Minibinder substitutions against thymidine kinase

The target is thymidine kinase from Bacteroidia: MVHIITGDIHSGKSTRFLNLYSQGNREVGLYAKKLYAPDQTIAGYNLVLLPIMDEIPFICLKESVENHGDYYMQGRFAFWKEAFKKGEDYILGSPSEKGVWIDEVGGLELKGLGFDFLLRTLIDSHRDVTFTVRTSLLKSVLDRYNITEYILL

The starting minibinder is: QTQMGEGWKKAPPDFRRKFKKKIQDELAQAEKALPVAKKNPDDDPPADQSPASLEAEIKEFKEILSLMQ

Predicted starting complex, target first:
Amino acid sequence: MVHIITGDIHSGKSTRFLNLYSQGNREVGLYAKKLYAPDQTIAGYNLVLLPIMDEIPFICLKESVENHGDYYMQGRFAFWKEAFKKGEDYILGSPSEKGVWIDEVGGLELKGLGFDFLLRTLIDSHRDVTFTVRTSLLKSVLDRYNITEYILL
Amino acid sequence: QTQMGEGWKKAPPDFRRKFKKKIQDELAQAEKALPVAKKNPDDDPPADQSPASLEAEIKEFKEILSLMQ
């Protein structure tokens, strides 16, 4: 079964994701945790592996990277390609009866990048999935992954 | 949200400690960032560090922690 958390960019979707996750059965998941610079601006994000709470480097500012080939570039951020692979391996190595929680599905996945392969694999195998997506991208995501039955949270 | 506490209360102690600490740390970071974001009202901040986004996150983090008591 597919469950979807939507909201605009100011809505706190990722925090609502954590709220709903905390009420469940400690399923497996991935979320992007903000990293703050000393001046209190956002310097990047770490990918957090749920429920084990391990963190890996994930997203940094574009100007901080030397080898652009290791990253997907979007907006002001560089997304480390290896982090997506590590997150994917973590999830696909988990027991298949556990539901999967993913923060966030967006523009990279709509381009066939990021967590695209992971999502297709989970949906095609009928594994229970909960993910966040911006409201403006919801229709495109439903179309790309052929999601015809879902619950909005 | 009457159902929010039931899964939490049944969670293993190690998970409860780690998850609660992570939420507490994220709240503290957002609370520290909010006044800085407000001091630059004429800037066009990225959405993930705007005052509105930080206020929404702080509210939700506090709600999560209130259910972890």

All structures and binding effects described here are computed, and only experiments could confirm them.

1. What happens when the binder's phenylalanine 15 goes to tyrosine and alanine 33 to glutamine, both in its second helix? Computed binding goes down sharply, and the starting design remains the running best. Phe15 lies against the target's Tyr21, Arg26, Pro51 and Met53, and Ala33 against its Tyr36. The variant cannot be placed reliably. Either larger, more polar side chain might disturb a close fit.

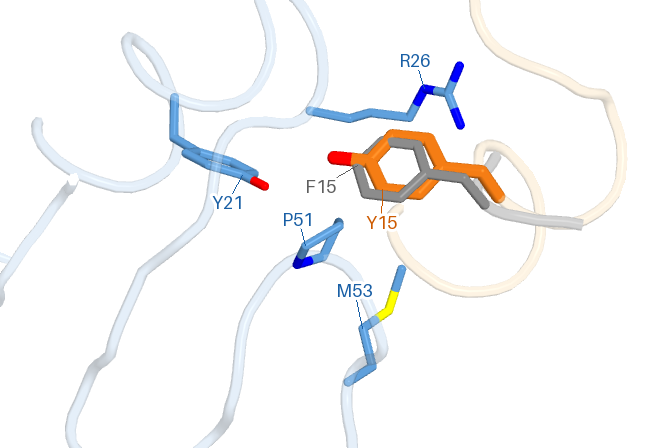
Phenylalanine 15 to tyrosine is shown near target Tyr21, Arg26, Pro51 and Met53, with the old side chain gray, the new one orange and target residues blue. These views use one predicted model apiece and draw its polar contacts as dashes; some don't hold up in repeat predictions, and the text doesn't count them.

2. How does the binder fare with valine 36 to leucine, in the second helix? It comes out behind in the prediction, so valine stays. Both side chains touch the target's Gln40, but binder Phe15 loses target Met53, and binder Ile64 loses target Leu18. The longer side chain may shift the binder enough to loosen distant hydrophobic contacts.

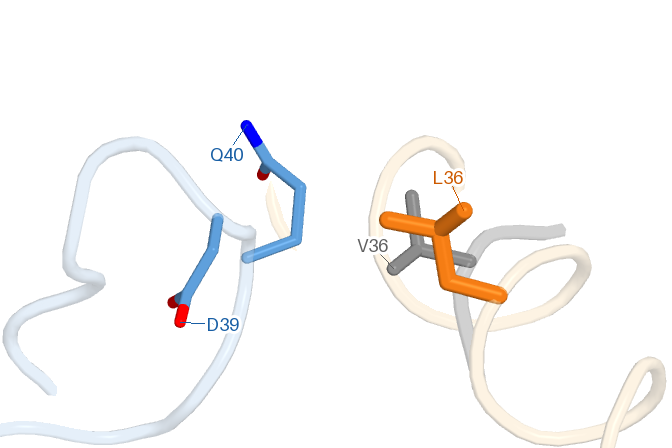
Valine 36 to leucine is shown beside target Asp39 and Gln40.

3. What comes of phenylalanine 19 to leucine in the second helix, with aspartate 48 to glutamate in the following loop? The pair is computed to be unfavorable and is dropped. Phe19 reaches the target's Leu18, Tyr21, Ser22, Leu50 and Met53, while leucine keeps only Ser22 and Met53. Glu48 preserves the salt bridge to target Arg76 but loses a hydrogen bond to target Tyr45. Thinner hydrophobic coverage is a plausible cause, though neither substitution is isolated.

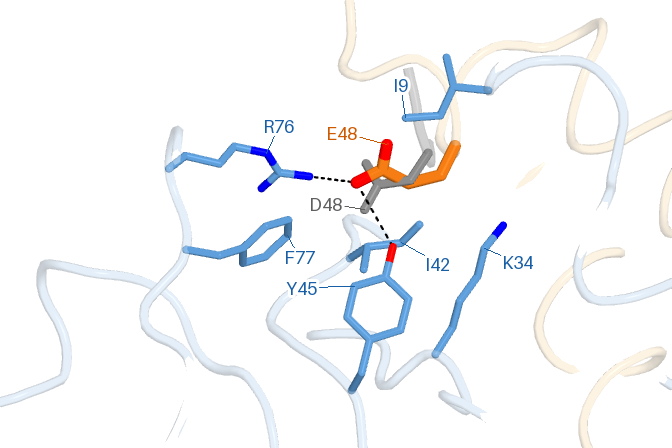
Aspartate 48 to glutamate is shown among target Lys34, Ile42, Tyr45 and Arg76.

4. What is the effect of glutamate 26 to histidine in the second helix and phenylalanine 61 to valine in the third? Together they are predicted to be harmful, and neither is kept. Glu26 hydrogen-bonds to the target's Tyr31 and touches its Lys33, while Phe61 rests on its Thr15. Both replacements merely graze Thr15, so lost contact at either position could be responsible.

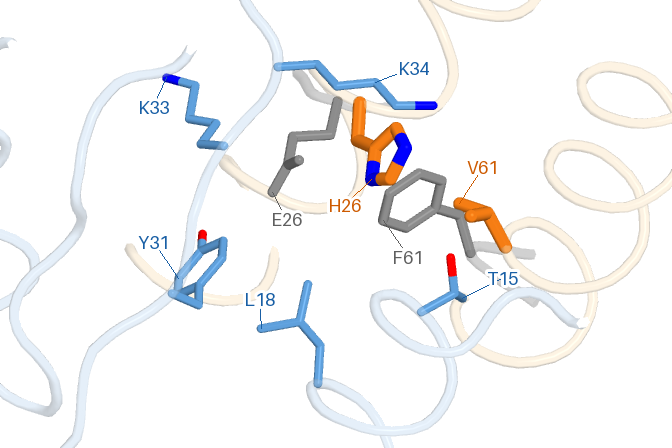
Glutamate 26 to histidine and phenylalanine 61 to valine appear with target Thr15, Tyr31 and Lys33.

5. What does phenylalanine 15 to arginine do in the second helix? The variant comes out far behind in the prediction and is set aside. Arginine keeps contact with the target's Pro51, gives up its Tyr21 and Met53, and brings a positive charge close to its Arg26. Repulsion probably compounds the loss of a ring suited to this largely hydrophobic patch.

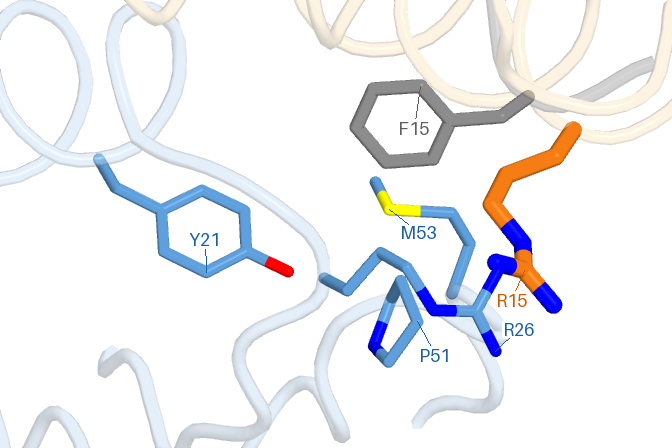
Phenylalanine 15 to arginine is shown with target Tyr21, Arg26, Pro51 and Met53.

6. How does the binder's loop respond to alanine 47 to proline with aspartate 48 to glutamate? The pair is predicted to be harmless but no improvement, leaving the running best unchanged. Proline touches the target's Ile9, as alanine does. Glutamate retains the Arg76 salt bridge and the backbone hydrogen bond to Lys34 on the target, trading the Tyr45 bond for contact with Ile42 and Phe77. This tolerance points toward Leu19 as the trouble in step 3.

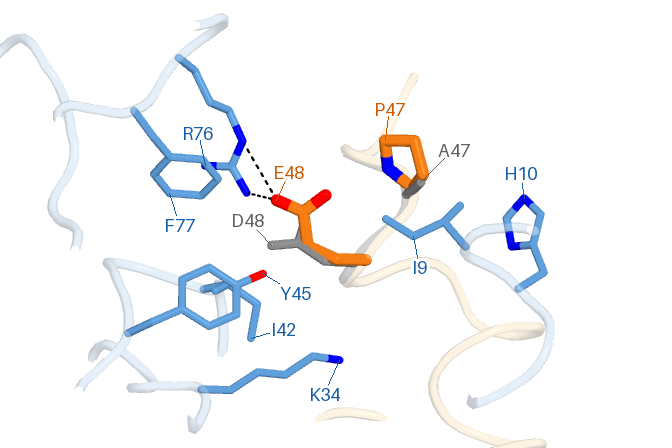
Alanine 47 to proline and aspartate 48 to glutamate appear near target Ile9, Lys34, Arg76 and Phe77.

7. What follows from glutamine 29 to tyrosine in the second helix and isoleucine 64 to lysine in the third? Computed binding goes down steeply, and both are discarded. Gln29 sits against the target's Tyr36, and Ile64 against its Leu18 and Asn19. No dependable arrangement emerges for the variant. A charge beside Leu18 could be costly, as could a bulky ring beside Tyr36.

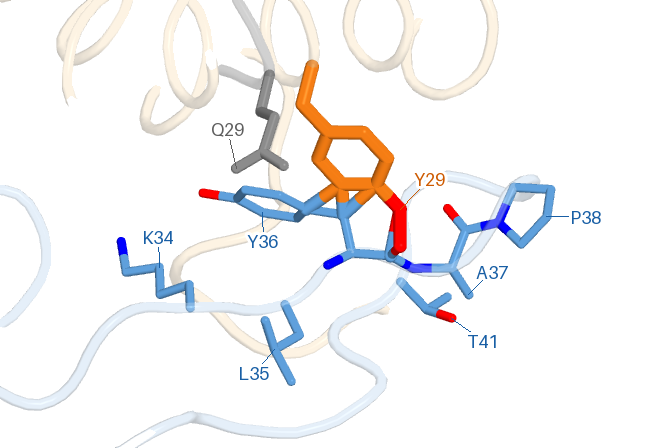
Glutamine 29 to tyrosine is shown along target Lys34, Leu35, Tyr36 and Ala37.

8. What happens with aspartate 48 to histidine in the loop and alanine 52 to lysine in the third helix? The prediction is about level, so the running best stands. Histidine gives up aspartate's bonds to the target's Lys34, Tyr45 and Arg76 and touches its Thr41 instead. Lys52 loses alanine's faint contact with target His10. Binder Gln49 finds new hydrogen bonds to target Lys34 and Tyr36, which may compensate.

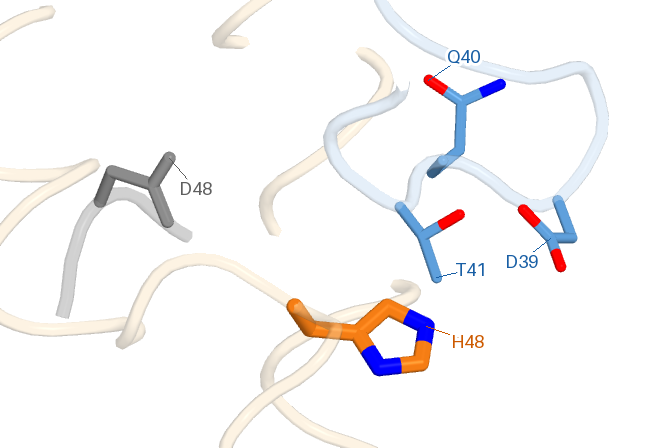
Aspartate 48 to histidine is shown near target Asp39, Gln40 and Thr41, with the old binder laid onto the new pose.

9. Where does alanine 11 to proline, in the loop before the second helix, leave the binder when combined with phenylalanine 19 to leucine? It comes out far behind in the prediction, and the pair is dropped. Ala11 touches the target's Arg26, and Phe19 covers the patch around its Leu18 and Tyr21. The variant's placement is uncertain. The fall exceeds that in step 3, so a stiffened loop may add to the cost of losing the ring.

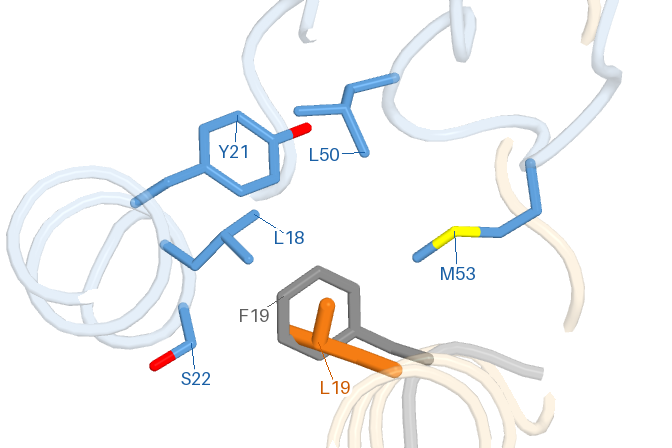
Phenylalanine 19 to leucine is shown with target Leu18, Tyr21, Ser22, Leu50 and Met53.

10. What about glutamate 57 to glycine in the third helix, with methionine 68 to arginine in the tail? This combination is computed to be highly unfavorable and is not kept. Glu57 forms a salt bridge with the target's Lys34, whereas Met68 only brushes its Ser22. The new complex cannot be modelled with confidence. Glycine removes the charge and tends to weaken helices, making it the likelier cause, though Arg68 may contribute.

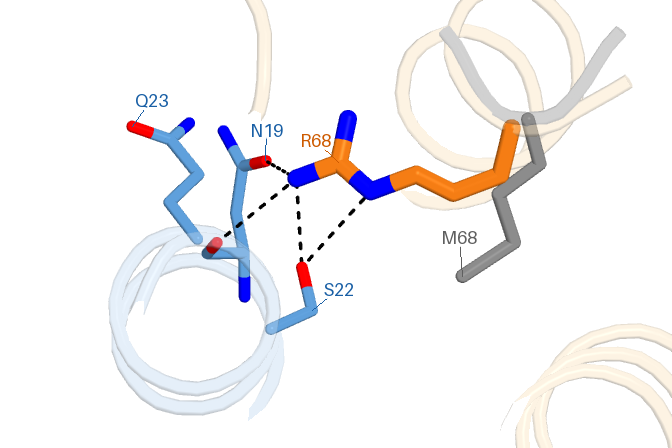
Methionine 68 to arginine is shown near target Asn19, Ser22 and Gln23.

11. How does glutamate 26 to glutamine play out in the second helix? It comes out ahead in the prediction and becomes the running best. Glutamine keeps the contact with the target's Lys33 but loses the hydrogen bond to its Tyr31, so the contacts do not explain the gain. A neutral amide of the same length may be easier to bury here than a charged group.

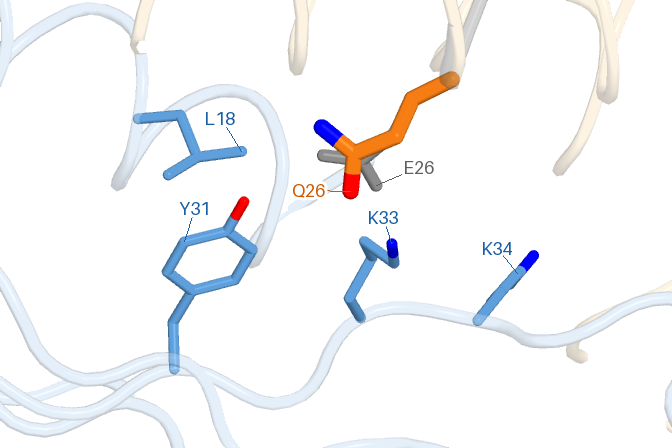
Glutamate 26 to glutamine is shown with target Leu18, Tyr31, Lys33 and Lys34.

12. What does alanine 56 to isoleucine do in the third helix? Computed binding holds roughly steady, and alanine stays. Alanine skims the target's His10, Ser11 and Gly12, while isoleucine settles against His10. Meanwhile binder Glu60 loses its contacts with target Arg16 and Asn19, and binder Gln49 gains a hydrogen bond to target Arg76. Gains and losses may cancel.

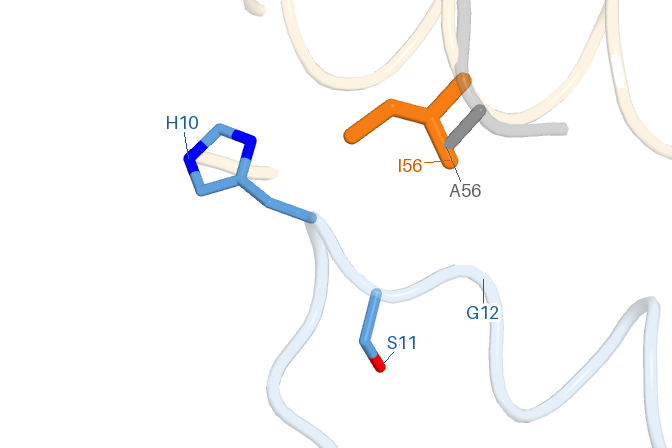
Alanine 56 to isoleucine is shown beside target His10, Ser11 and Gly12.

13. What is the effect of glutamate 57 to valine, in the same helix? The substitution is predicted to be very harmful, so glutamate stays. Valine cannot form the salt bridge to the target's Lys34, and the binder no longer has a reliable predicted position. As with glycine in step 10, the lost charge is a likely cause, although both replacements also suit a helix less well than glutamate.

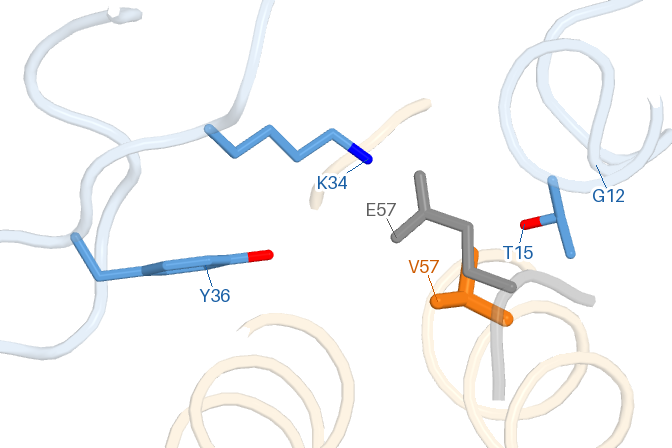
Glutamate 57 to valine is shown with target Gly12, Thr15, Lys34 and Tyr36.

14. What comes of lysine 22 to methionine in the second helix, with serine 66 to alanine in the third? Computed binding goes up, and both join Gln26 in the running best. Lys22 makes a salt bridge with the target's Glu55 but sits near its positively charged Lys33. Methionine gives up that bridge, keeps target Val48 and Met53, and adds contact with target Leu18, Tyr31 and Lys33. Binder Gln26 also gains a hydrogen bond to the backbone of target Lys34. Position 66 stays clear of the target. Less repulsion and better packing could explain the gain, but alanine may also steady its helix, and the step does not separate them.

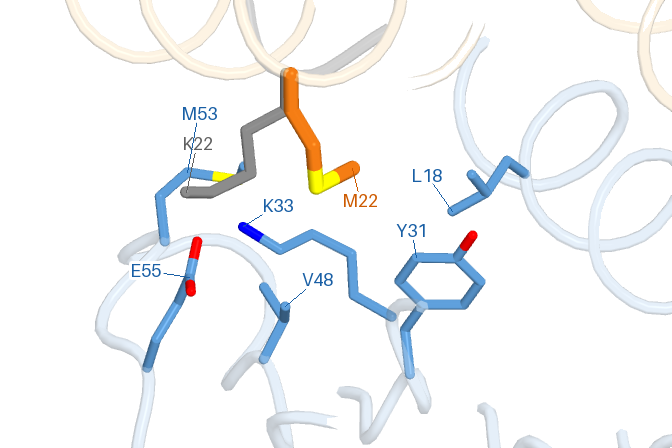
Lysine 22 to methionine is shown among target Leu18, Tyr31, Lys33, Val48, Met53 and Glu55.

15. How do alanine 47 to proline in the loop and glutamate 63 to serine in the third helix fare? They are computed to be about neutral and are not adopted. Proline firms up alanine's light contact with the target's Ile9, while position 63 only grazes its Asn19 in either form. Both positions seem peripheral.

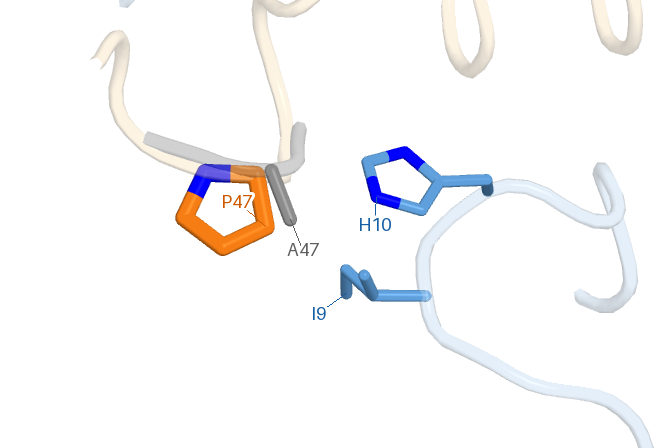
Alanine 47 to proline is shown beside target Ile9 and His10.

16. What do alanine 47 to proline and aspartate 48 to glutamate do in the loop of the present running best? The prediction again hardly moves, and neither is kept. The original residues now touch the target only lightly. Pro47 meets target Ile9, and Glu48 restores the Arg76 salt bridge and the backbone bond to Lys34 while touching Ile42 and Phe77. Extra contacts from this loop apparently add little.

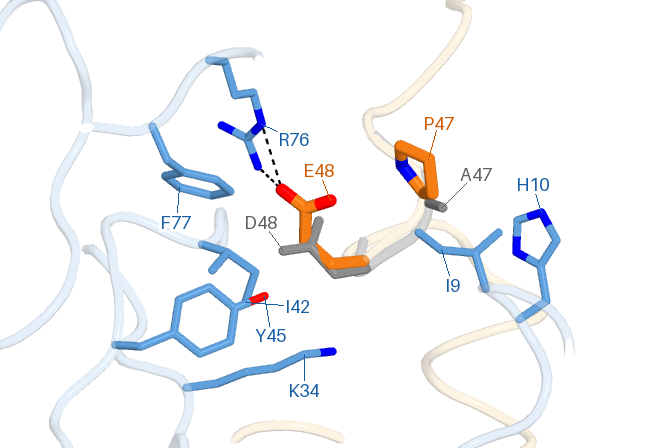
Alanine 47 to proline and aspartate 48 to glutamate appear with target Ile9, Lys34, Ile42 and Arg76.

17. What happens with phenylalanine 19 to asparagine, in the second helix? The variant comes out behind in the prediction, so phenylalanine stays. Asparagine hydrogen-bonds to the target's Ser22 and still touches its Met53, but loses its Leu18, Tyr21 and Leu50. Leucine loses the same partners in step 3, suggesting that this patch needs a large hydrophobic side chain.

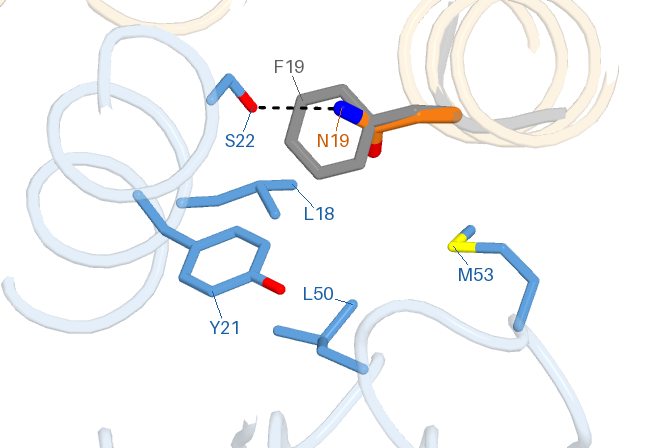
Phenylalanine 19 to asparagine is shown with target Leu18, Tyr21, Ser22, Leu50 and Met53.

18. What does glycine 5 to lysine do in the binder's opening loop? It is predicted to be harmless, without benefit, and is left out. Glycine just brushes the target's Gln23, and lysine finds no lasting partner, probably because this position lies at the interface's edge.

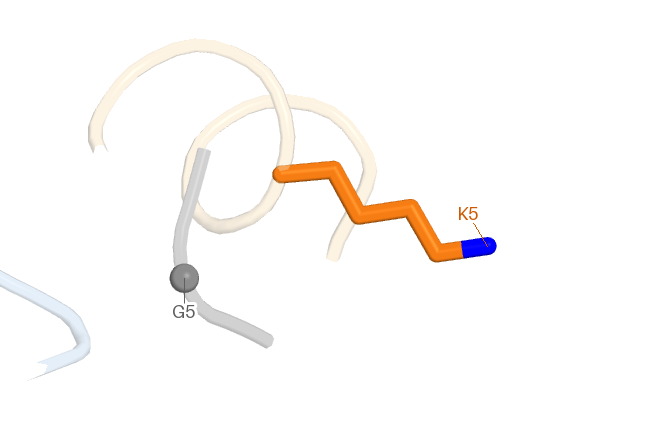
Glycine 5 to lysine is shown with the old binder laid onto the new pose and no target residue close enough to draw.

The best design overall comes from step 14. It carries lysine 22 to methionine, glutamate 26 to glutamine and serine 66 to alanine, and comes out ahead of the start with a confidently predicted interface.

Its sequence is: QTQMGEGWKKAPPDFRRKFKKMIQDQLAQAEKALPVAKKNPDDDPPADQSPASLEAEIKEFKEILALMQ

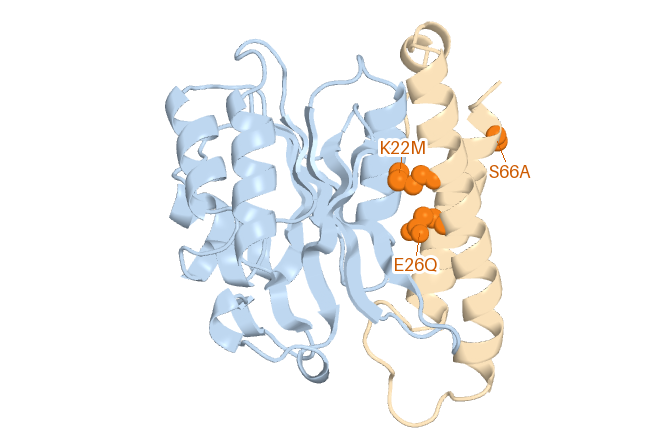
The final complex shows the target in pale blue and the binder in pale orange, with side chains that differ from the start as orange spheres.

Against this target, the predictions favor large hydrophobic side chains along the binder's second helix, with Phe15 and Phe19 covering the target's Leu18, Tyr21, Leu50, Pro51 and Met53. Beside target Lys33 they favor neutral residues: glutamine at binder position 26 and, on evidence shared with Ala66, methionine at 22. In the third helix they favor an acidic Glu57 facing target Lys34. Binder Phe61 and Ile64, against target Thr15 and Leu18, also seem worth keeping, though each is changed only as part of a pair.

The predictions argue against a positive charge at binder position 15 near target Arg26, a smaller or polar residue at 19, leucine in place of Val36, and removing the acid at 57. Binder positions 5, 47, 48, 52, 56 and 63 tolerate the substitutions tried in steps with no predicted gain, so added contacts there appear to count for little.